# Reading an antibody interface on a PqqD family protein

The surface this antibody covers runs from the target's strands, across neighbouring loops, to a helical face that mixes charged and hydrophobic side chains. The target is a PqqD family protein from an Acidobacteriota bacterium, possibly one domain of it. The binder is an Fv, with a heavy chain (HC) and a light chain (LC), each numbered sequentially. All structures and binding outcomes here are computed predictions, with no assay behind them.

Target sequence: MKRKRNFLAMTPLRARDWNVGEDGRVRVLVPRYGSHRFGRWLAARVDRGPIRVRLDQTGSLVWKACDGTRNVAQIAEQVAPDLQAGSDEIHDRMSTYFRELEVSRFIRWQ

Starting design: VH: EVQLVESGGGLVQPGGSLRLSCAASGFPSILFVVHWVRQAPGKGLEWVASILPSRGSTYYADSVKGRFTISADTSKNTAYLQMNSLRAEDTAVYYCARKELLFPLYYWGQGTLVTVSS VL: DIQMTQSPSSLSASVGDRVTITCRASQSIGYRLAWYQQKPGKAPKLLIYSATRLQSGVPSRFSGSRSGTDFTLTISSLQPEDFATYYCQQYDLYFGTFGQGTKVEIK

Predicted starting complex, target first:
Amino acid sequence: MKRKRNFLAMTPLRARDWNVGEDGRVRVLVPRYGSHRFGRWLAARVDRGPIRVRLDQTGSLVWKACDGTRNVAQIAEQVAPDLQAGSDEIHDRMSTYFRELEVSRFIRWQ
Amino acid sequence: EVQLVESGGGLVQPGGSLRLSCAASGFPSILFVVHWVRQAPGKGLEWVASILPSRGSTYYADSVKGRFTISADTSKNTAYLQMNSLRAEDTAVYYCARKELLFPLYYWGQGTLVTVSS
Amino acid sequence: DIQMTQSPSSLSASVGDRVTITCRASQSIGYRLAWYQQKPGKAPKLLIYSATRLQSGVPSRFSGSRSGTDFTLTISSLQPEDFATYYCQQYDLYFGTFGQGTKVEIK
């Protein structure tokens, strides 16, 4: 069995601040100039807030579930009704999604 | 609504250099993977380079490795392709393309023509 | 390292015909396959993603299917605006491999 089984058993935890917009979709907040003291000082001086990364409806549901209490398989089952797809397709989509979140440093693995 | 606009194409002699730009709007930022894809006249699509701006990771096709450099400026929401040591076979329309994070939905610019000729 | 073998390289068809284009991946790619339509002088336009999912705004006469590593794009009743070149693409996080293309021409 490839790395697919390893990902399904891994537990993701959000590593970025976020909020929910009026449309019910998540915005992930990314520091514009870095999260170090200088970057925060610079952001305050130019009066520009963090970069807001909008998630779609399903991505928002998955993001909210990344609270460190559920593994990828459990999250996939939770959002399966919204996707209307077979489990193999859902696992492929989830694996791709979590790879992007990980490489972008939006999540950590427990 | 998402728009990608390529610029910087033109006529250049073999051995010359050219810098392409891909300006994005409708995305909150250029934090996710950006691709350059080219198409020589009458030919198929060829992937050229990719960058993940949040990590600075870059990837190149063998045909351009060592000659092309992809980069990004997240403050300007713009990706760049620096093309050096240009050859006639680099003549193509160059597209930038960007994937949505959650679904594999690619957005494409309209392309910019690069002609490498004497 | 994944190769996409697309066939046929070209075909001639009449309006109303059922058209089938295939791609085969050199190894398992799951559902990570897209289909694009491209007309001369235009950027590629996404038709199908995740092998079988129709992109918003694409007519329902287009459909995609998967059987193992074999993928099919079907146009159930060809229309005049469907004469174009079609590409499959295996996609990954950092890059993707395109098929060679299939030119659909009017008979």

Each variant is built on the best design so far and compared with it.

## 1. HC position 32

What happens when HC Phe32 changes to Trp? The variant ranks far worse and is dropped. This CDR-H1 phenylalanine rests against target Val53 and Phe106, whereas with tryptophan the antibody cannot be placed reliably. The larger ring may not fit that hydrophobic spot.

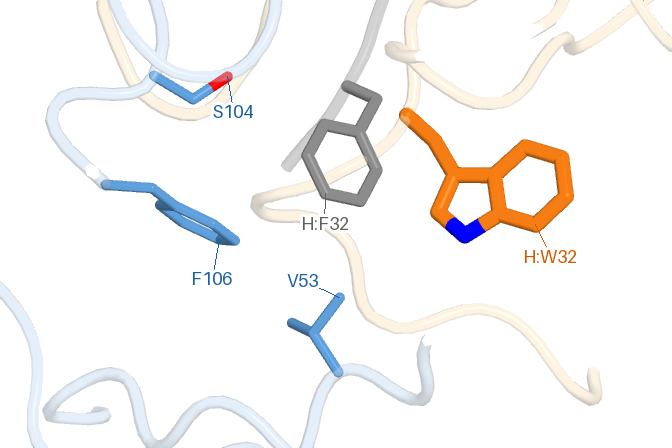
HC Phe32 to Trp, laid onto the earlier pose, with the old side chain in gray, the new in orange, and target Val53, Ser104 and Phe106 in blue. The close-ups each come from a single predicted structure, whose polar contacts are dashed; the text follows the consensus of the predictions, so the two can differ.

## 2. LC position 31

How does LC Tyr31 to Leu fare? It ranks far worse, so tyrosine stays. In CDR-L1, Tyr31 lies against target Glu89 and makes a backbone hydrogen bond to target Asp92. The leucine variant has no dependable binding position, perhaps because a purely aliphatic group suits this acidic surface less than a polar-tipped ring.

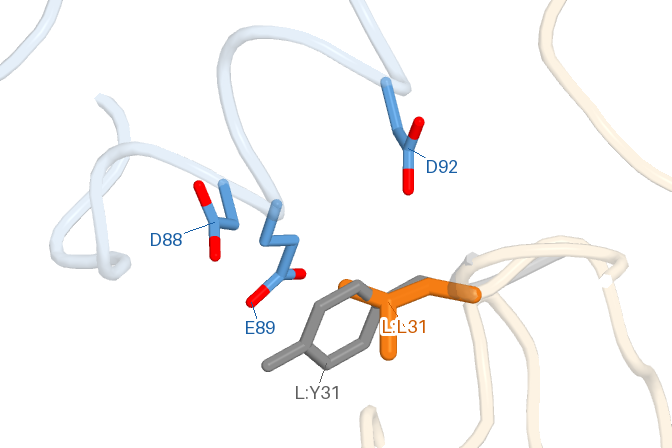
LC Tyr31 to Leu, laid onto the earlier pose, beside target Asp88, Glu89 and Asp92.

## 3. HC positions 30, 33 and 99

What comes of combining HC Ile30 to Asn, Val33 to Leu and Lys99 to Arg? The set ranks far worse and is discarded. The two CDR-H1 residues have no consistent target partner beforehand, while Lys99 in CDR-H3 forms a salt bridge with target Glu100. Afterwards the placement is too uncertain to read, and no single edit can be blamed.

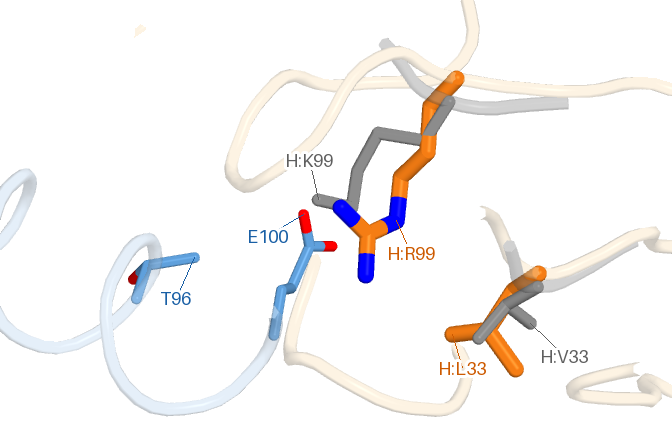
HC Lys99 to Arg and Val33 to Leu, laid onto the earlier pose, near target Thr96 and Glu100.

## 4. HC position 102

Does HC Leu102 to Gly help or hurt? It is expected to help, and it is carried forward. The CDR-H3 leucine sits against target Leu55 and Tyr97; glycine only grazes target Asp56, Tyr97 and Glu100, and HC Phe32 loses touch with target Phe106. These contacts do not explain the gain. Possibly glycine relieves crowding or lets the loop bend more comfortably.

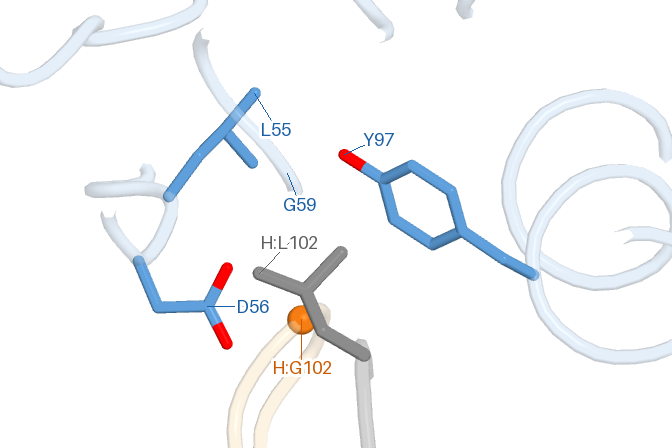
HC Leu102 to Gly, with target Leu55, Asp56, Gly59 and Tyr97.

## 5. HC position 103

What does HC Phe103 to Tyr do? This variant ranks better and becomes the best design so far. The phenylalanine now only brushes target Asp56, but tyrosine leans on it and hydrogen-bonds to it. A hydroxyl is a natural partner for a carboxylate, which probably contributes to the gain.

Elsewhere, HC Phe32 regains target Phe106, and HC framework residues Thr74 and Ser75 make backbone hydrogen bonds to target Arg32 and Arg48. The LC gives up contacts with target Glu89, Asp92 and Arg93.

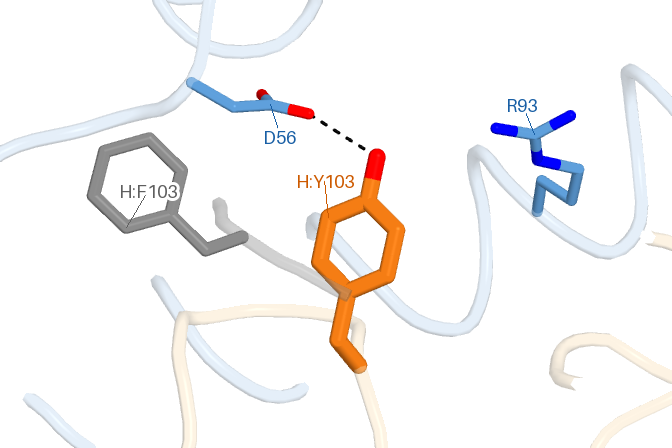
HC Phe103 to Tyr, with the old binder laid onto the new pose, near target Asp56 and Arg93.

## 6. HC position 52

Where does HC Leu52 to Ile land? It ranks about the same, and leucine is retained. Both isomers only skim target Val103 and Ser104 from CDR-H2, so their branching seems to matter little. A new contact between HC Leu101 and target Leu101 brings no clear advantage.

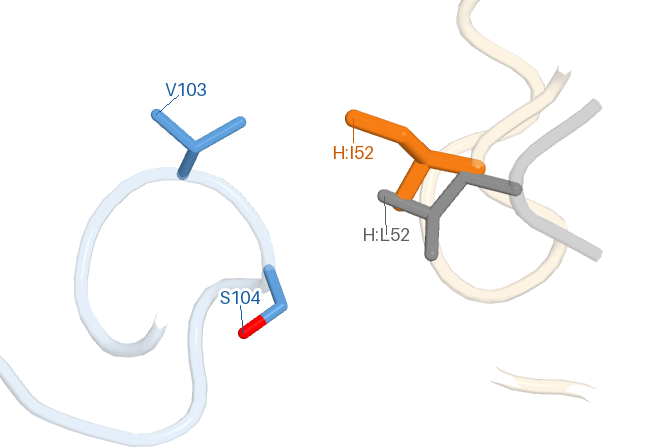
HC Leu52 to Ile, beside target Val103 and Ser104.

## 7. HC position 103

And HC Tyr103 to Val? The edit is expected to hurt and is not kept. Tyrosine's packing and hydrogen bond with target Asp56 disappear, presumably because valine is short and has no donor on its side chain. The HC framework bonds to target Arg32 and Arg48 also go, although the LC recovers contacts with target Asp92 and Arg93.

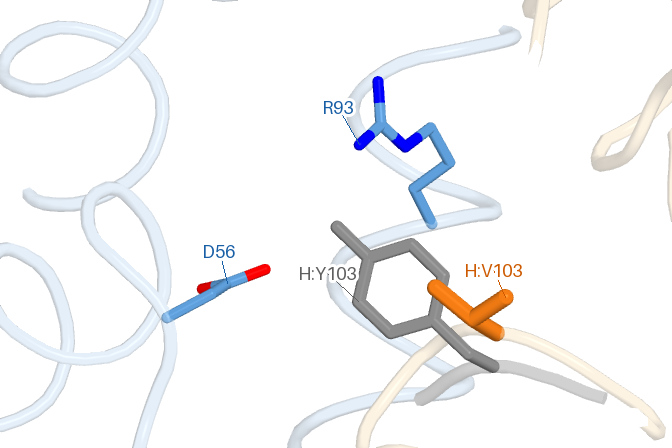
HC Tyr103 to Val, with target Asp56 and Arg93.

## 8. HC position 102

What follows from HC Gly102 to Leu, with Tyr103 next door? The design ranks far worse, so glycine remains. Leucine keeps glycine's backbone hydrogen bond to target Glu100 and adds packing against target Tyr97, Glu100 and Leu101. However, the antibody moves, and HC Phe32 comes away from target Ser104 and Phe106. Local bulk seems to cost the fit of the wider interface.

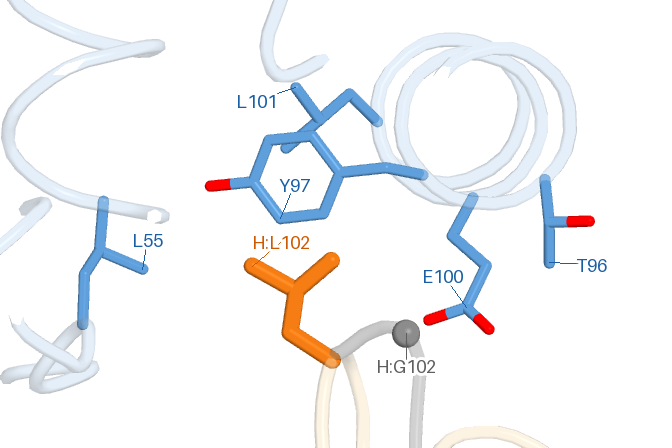
HC Gly102 to Leu, among target Leu55, Thr96, Tyr97, Glu100 and Leu101.

## 9. HC positions 29 and 30, LC position 52

How do HC Ser29 to Asp, HC Ile30 to Asn and LC Thr52 to Ser fare together? They rank better, and all three are carried forward. The old HC residues hardly reach target Arg52. Now Asp29 forms salt bridges with target Arg27 and Arg52 and lies against Arg27 and Arg54. Asn30 rests on target Ile51 and hydrogen-bonds to the backbone of target Arg52, including a backbone-to-backbone bond. LC position 52, in CDR-L2, stays marginal to target Glu89.

Acidic and polar groups plausibly suit these arginine-rich strands, though the credit cannot be divided. Asn30 also appears in variant 3, so that setback may stem from its companions or its different background.

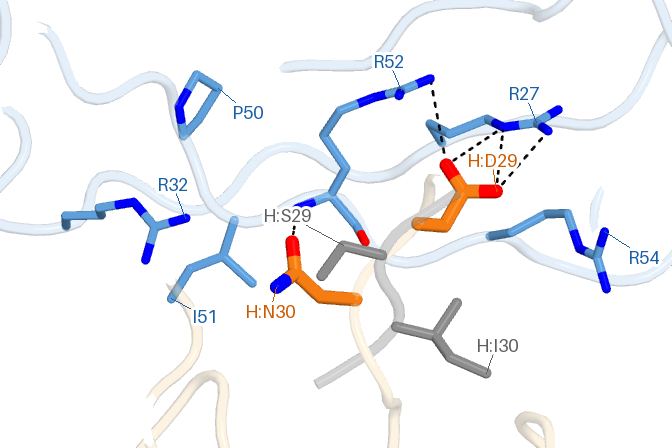
HC Ser29 to Asp and Ile30 to Asn, near target Arg27, Ile51, Arg52 and Arg54.

## 10. HC position 30

What is the effect of HC Asn30 to Pro? It ranks worse and is set aside. Proline still touches target Ile51, but the hydrogen bonds to target Arg52 vanish, and HC Asp29 no longer lies against target Arg27 and Arg54. Proline has neither a backbone NH nor a side-chain amide, a likely handicap beside a strand.

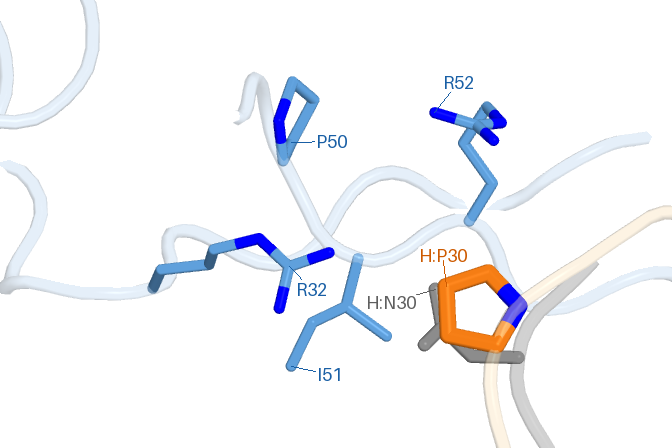
HC Asn30 to Pro, with target Arg32, Pro50, Ile51 and Arg52.

## 11. HC positions 55, 102 and 103

What if HC Arg55 to Asp, Gly102 to Phe and Tyr103 to Val come together? The variant ranks far worse, and none of them is kept. Arg55 in CDR-H2 hydrogen-bonds to the backbone of target Val103 and contacts target Ser104 and Arg105. Aspartate holds none of these, despite removing a like-charge pairing with Arg105. Val103 of the HC loses tyrosine's bonds to target Asp56 and Tyr97.

HC Phe102 presses against target Leu55, Tyr97, Glu100 and Leu101, while the antibody is displaced and HC Asp29 loses both salt bridges. This echoes variants 7 and 8, but leaves the effect of HC Asp55 alone unknown.

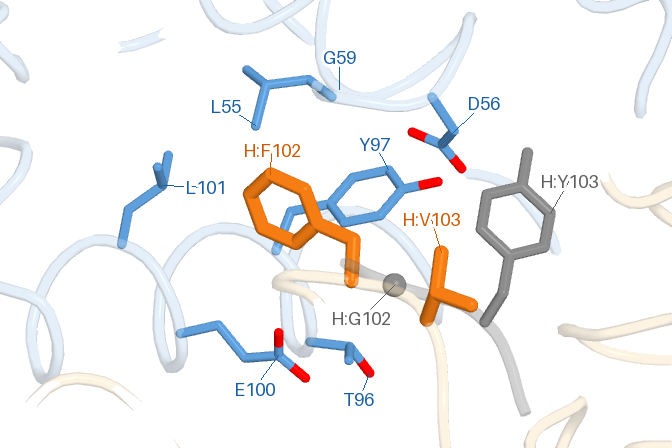
HC Gly102 to Phe and Tyr103 to Val, among target Leu55, Asp56, Tyr97, Glu100 and Leu101.

## 12. LC position 92

Which way does LC Asp92 to Leu move the design? It is expected to hurt, so aspartate stays. This CDR-L3 residue forms a salt bridge with target Arg99, whereas leucine finds no lasting partner. The missing charge pair is the simplest explanation, though HC Leu101 also loses contact with target Glu100.

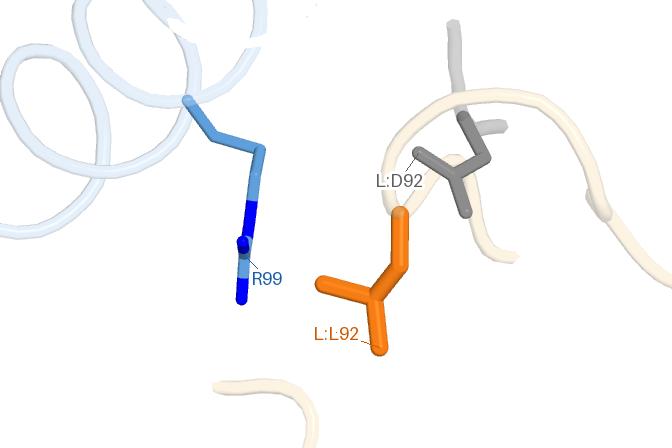
LC Asp92 to Leu, beside target Arg99.

## 13. HC position 100, LC positions 53 and 92

How about HC Glu100 to Asn with LC Arg53 to Tyr and LC Asp92 to Glu? Together they rank far worse and are dropped. HC position 100 loses its salt bridge with target Arg54. LC position 53 trades a salt bridge with target Glu89 for packing against it, while shedding a like-charge pairing with target Arg93. LC Glu92 keeps the bridge to target Arg99, but HC Asp29 loses its bridge to target Arg27. The broken charge pairs may add up, although no edit is isolated.

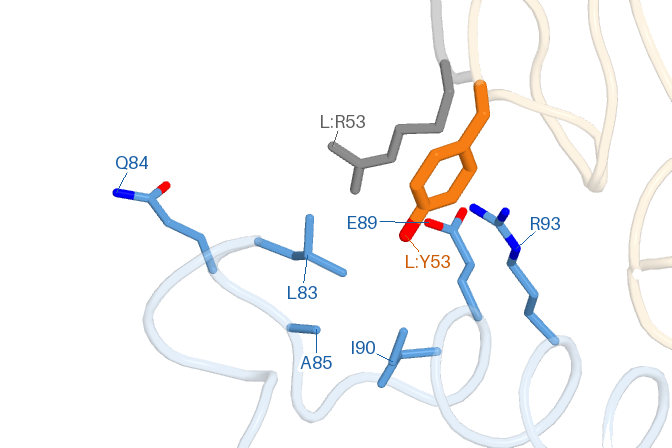
LC Arg53 to Tyr, near target Leu83, Ala85, Glu89 and Arg93.

## 14. HC position 30

How does HC Asn30 to Lys compare? Lysine ranks worse, and asparagine is retained. The contact with target Ile51 and the hydrogen bonds to target Arg52 give way to a positive charge near target Arg32. Repulsion may contribute, but lost hydrogen bonding is what this variant shares with proline.

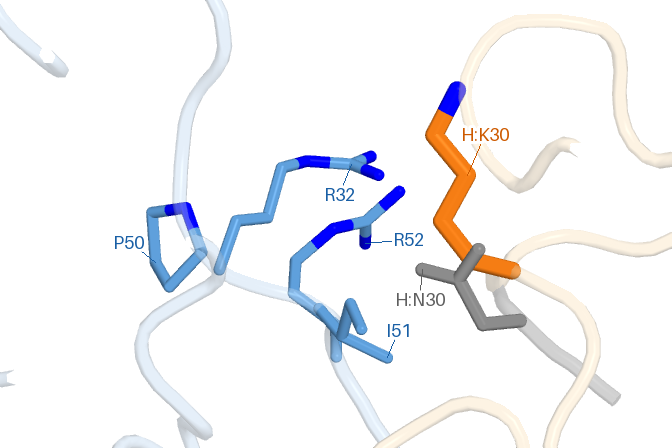
HC Asn30 to Lys, with target Arg32, Pro50, Ile51 and Arg52.

## 15. HC position 29

What does HC Asp29 to Glu change? The ranking is essentially level, so aspartate stays. Glutamate keeps the salt bridge with target Arg27, loses the one with target Arg52, and lies against both of them and target Arg54. This basic patch appears to accept either length of acid.

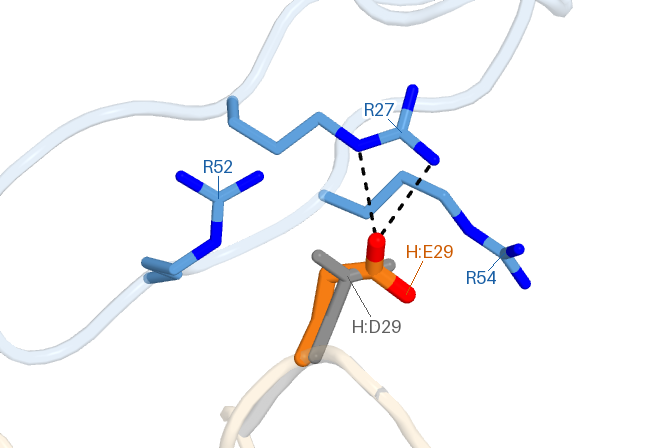
HC Asp29 to Glu, among target Arg27, Arg52 and Arg54.

## 16. HC position 103

What results from HC Tyr103 to Thr? The variant ranks worse and is not adopted. Tyrosine contacts and hydrogen-bonds to both target Asp56 and Tyr97, while threonine only grazes Asp56. Taken with phenylalanine and valine, this suggests that the site needs both the ring's reach and the hydroxyl at its tip.

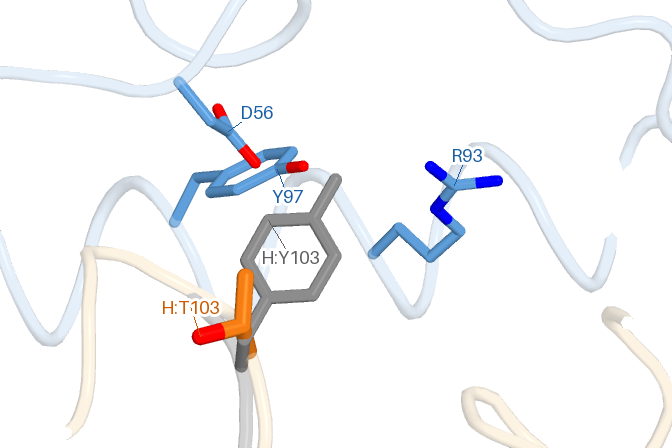
HC Tyr103 to Thr, with target Asp56, Arg93 and Tyr97.

## What this target wants

The best design overall is variant 9, which ranks far better than the start and has a confidently predicted interface. It carries HC Ser29 to Asp, Ile30 to Asn, Leu102 to Gly and Phe103 to Tyr, plus LC Thr52 to Ser.

Final design: VH: EVQLVESGGGLVQPGGSLRLSCAASGFPDNLFVVHWVRQAPGKGLEWVASILPSRGSTYYADSVKGRFTISADTSKNTAYLQMNSLRAEDTAVYYCARKELGYPLYYWGQGTLVTVSS VL: DIQMTQSPSSLSASVGDRVTITCRASQSIGYRLAWYQQKPGKAPKLLIYSASRLQSGVPSRFSGSRSGTDFTLTISSLQPEDFATYYCQQYDLYFGTFGQGTKVEIK

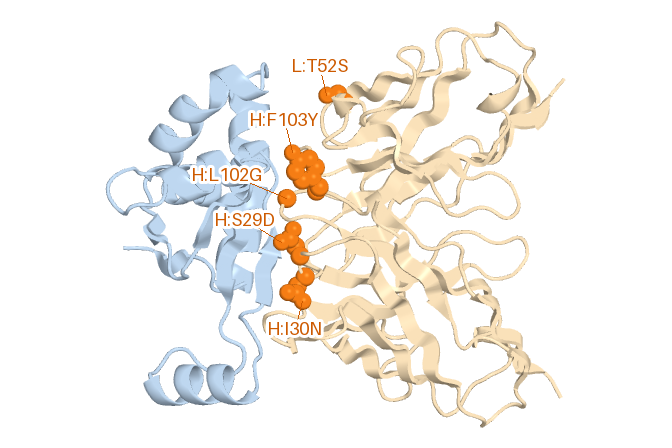
The whole final complex, with the target in pale blue, the binder in pale orange, and side chains that differ from the start as orange spheres.

Along the strands, the predictions favor an acid at HC position 29 facing the target's arginines, HC Asn30 bonding to the backbone of target Arg52, and HC Phe32 against target Val53 and Phe106. In CDR-H3 they favor glycine at 102 and tyrosine at 103, which reaches target Asp56 and Tyr97. Beside them, HC Leu101 covers a largely hydrophobic patch, though it is never edited.

On the helical face they favor LC Tyr31 against the acidic residues and an acid at LC position 92 opposite target Arg99. The salt bridges from HC Lys99 to target Glu100, HC Glu100 to target Arg54 and LC Arg53 to target Glu89 look worth preserving, as does the hydrogen bond from HC Arg55, but these residues are changed only in combination.

The predictions disfavor bulk at HC position 102, tryptophan at HC 32, short side chains at HC 103, proline or lysine at HC 30, and leucine at LC 31 or 92. Overall, they reward well-placed polar partners and room for CDR-H3 over added hydrophobic bulk.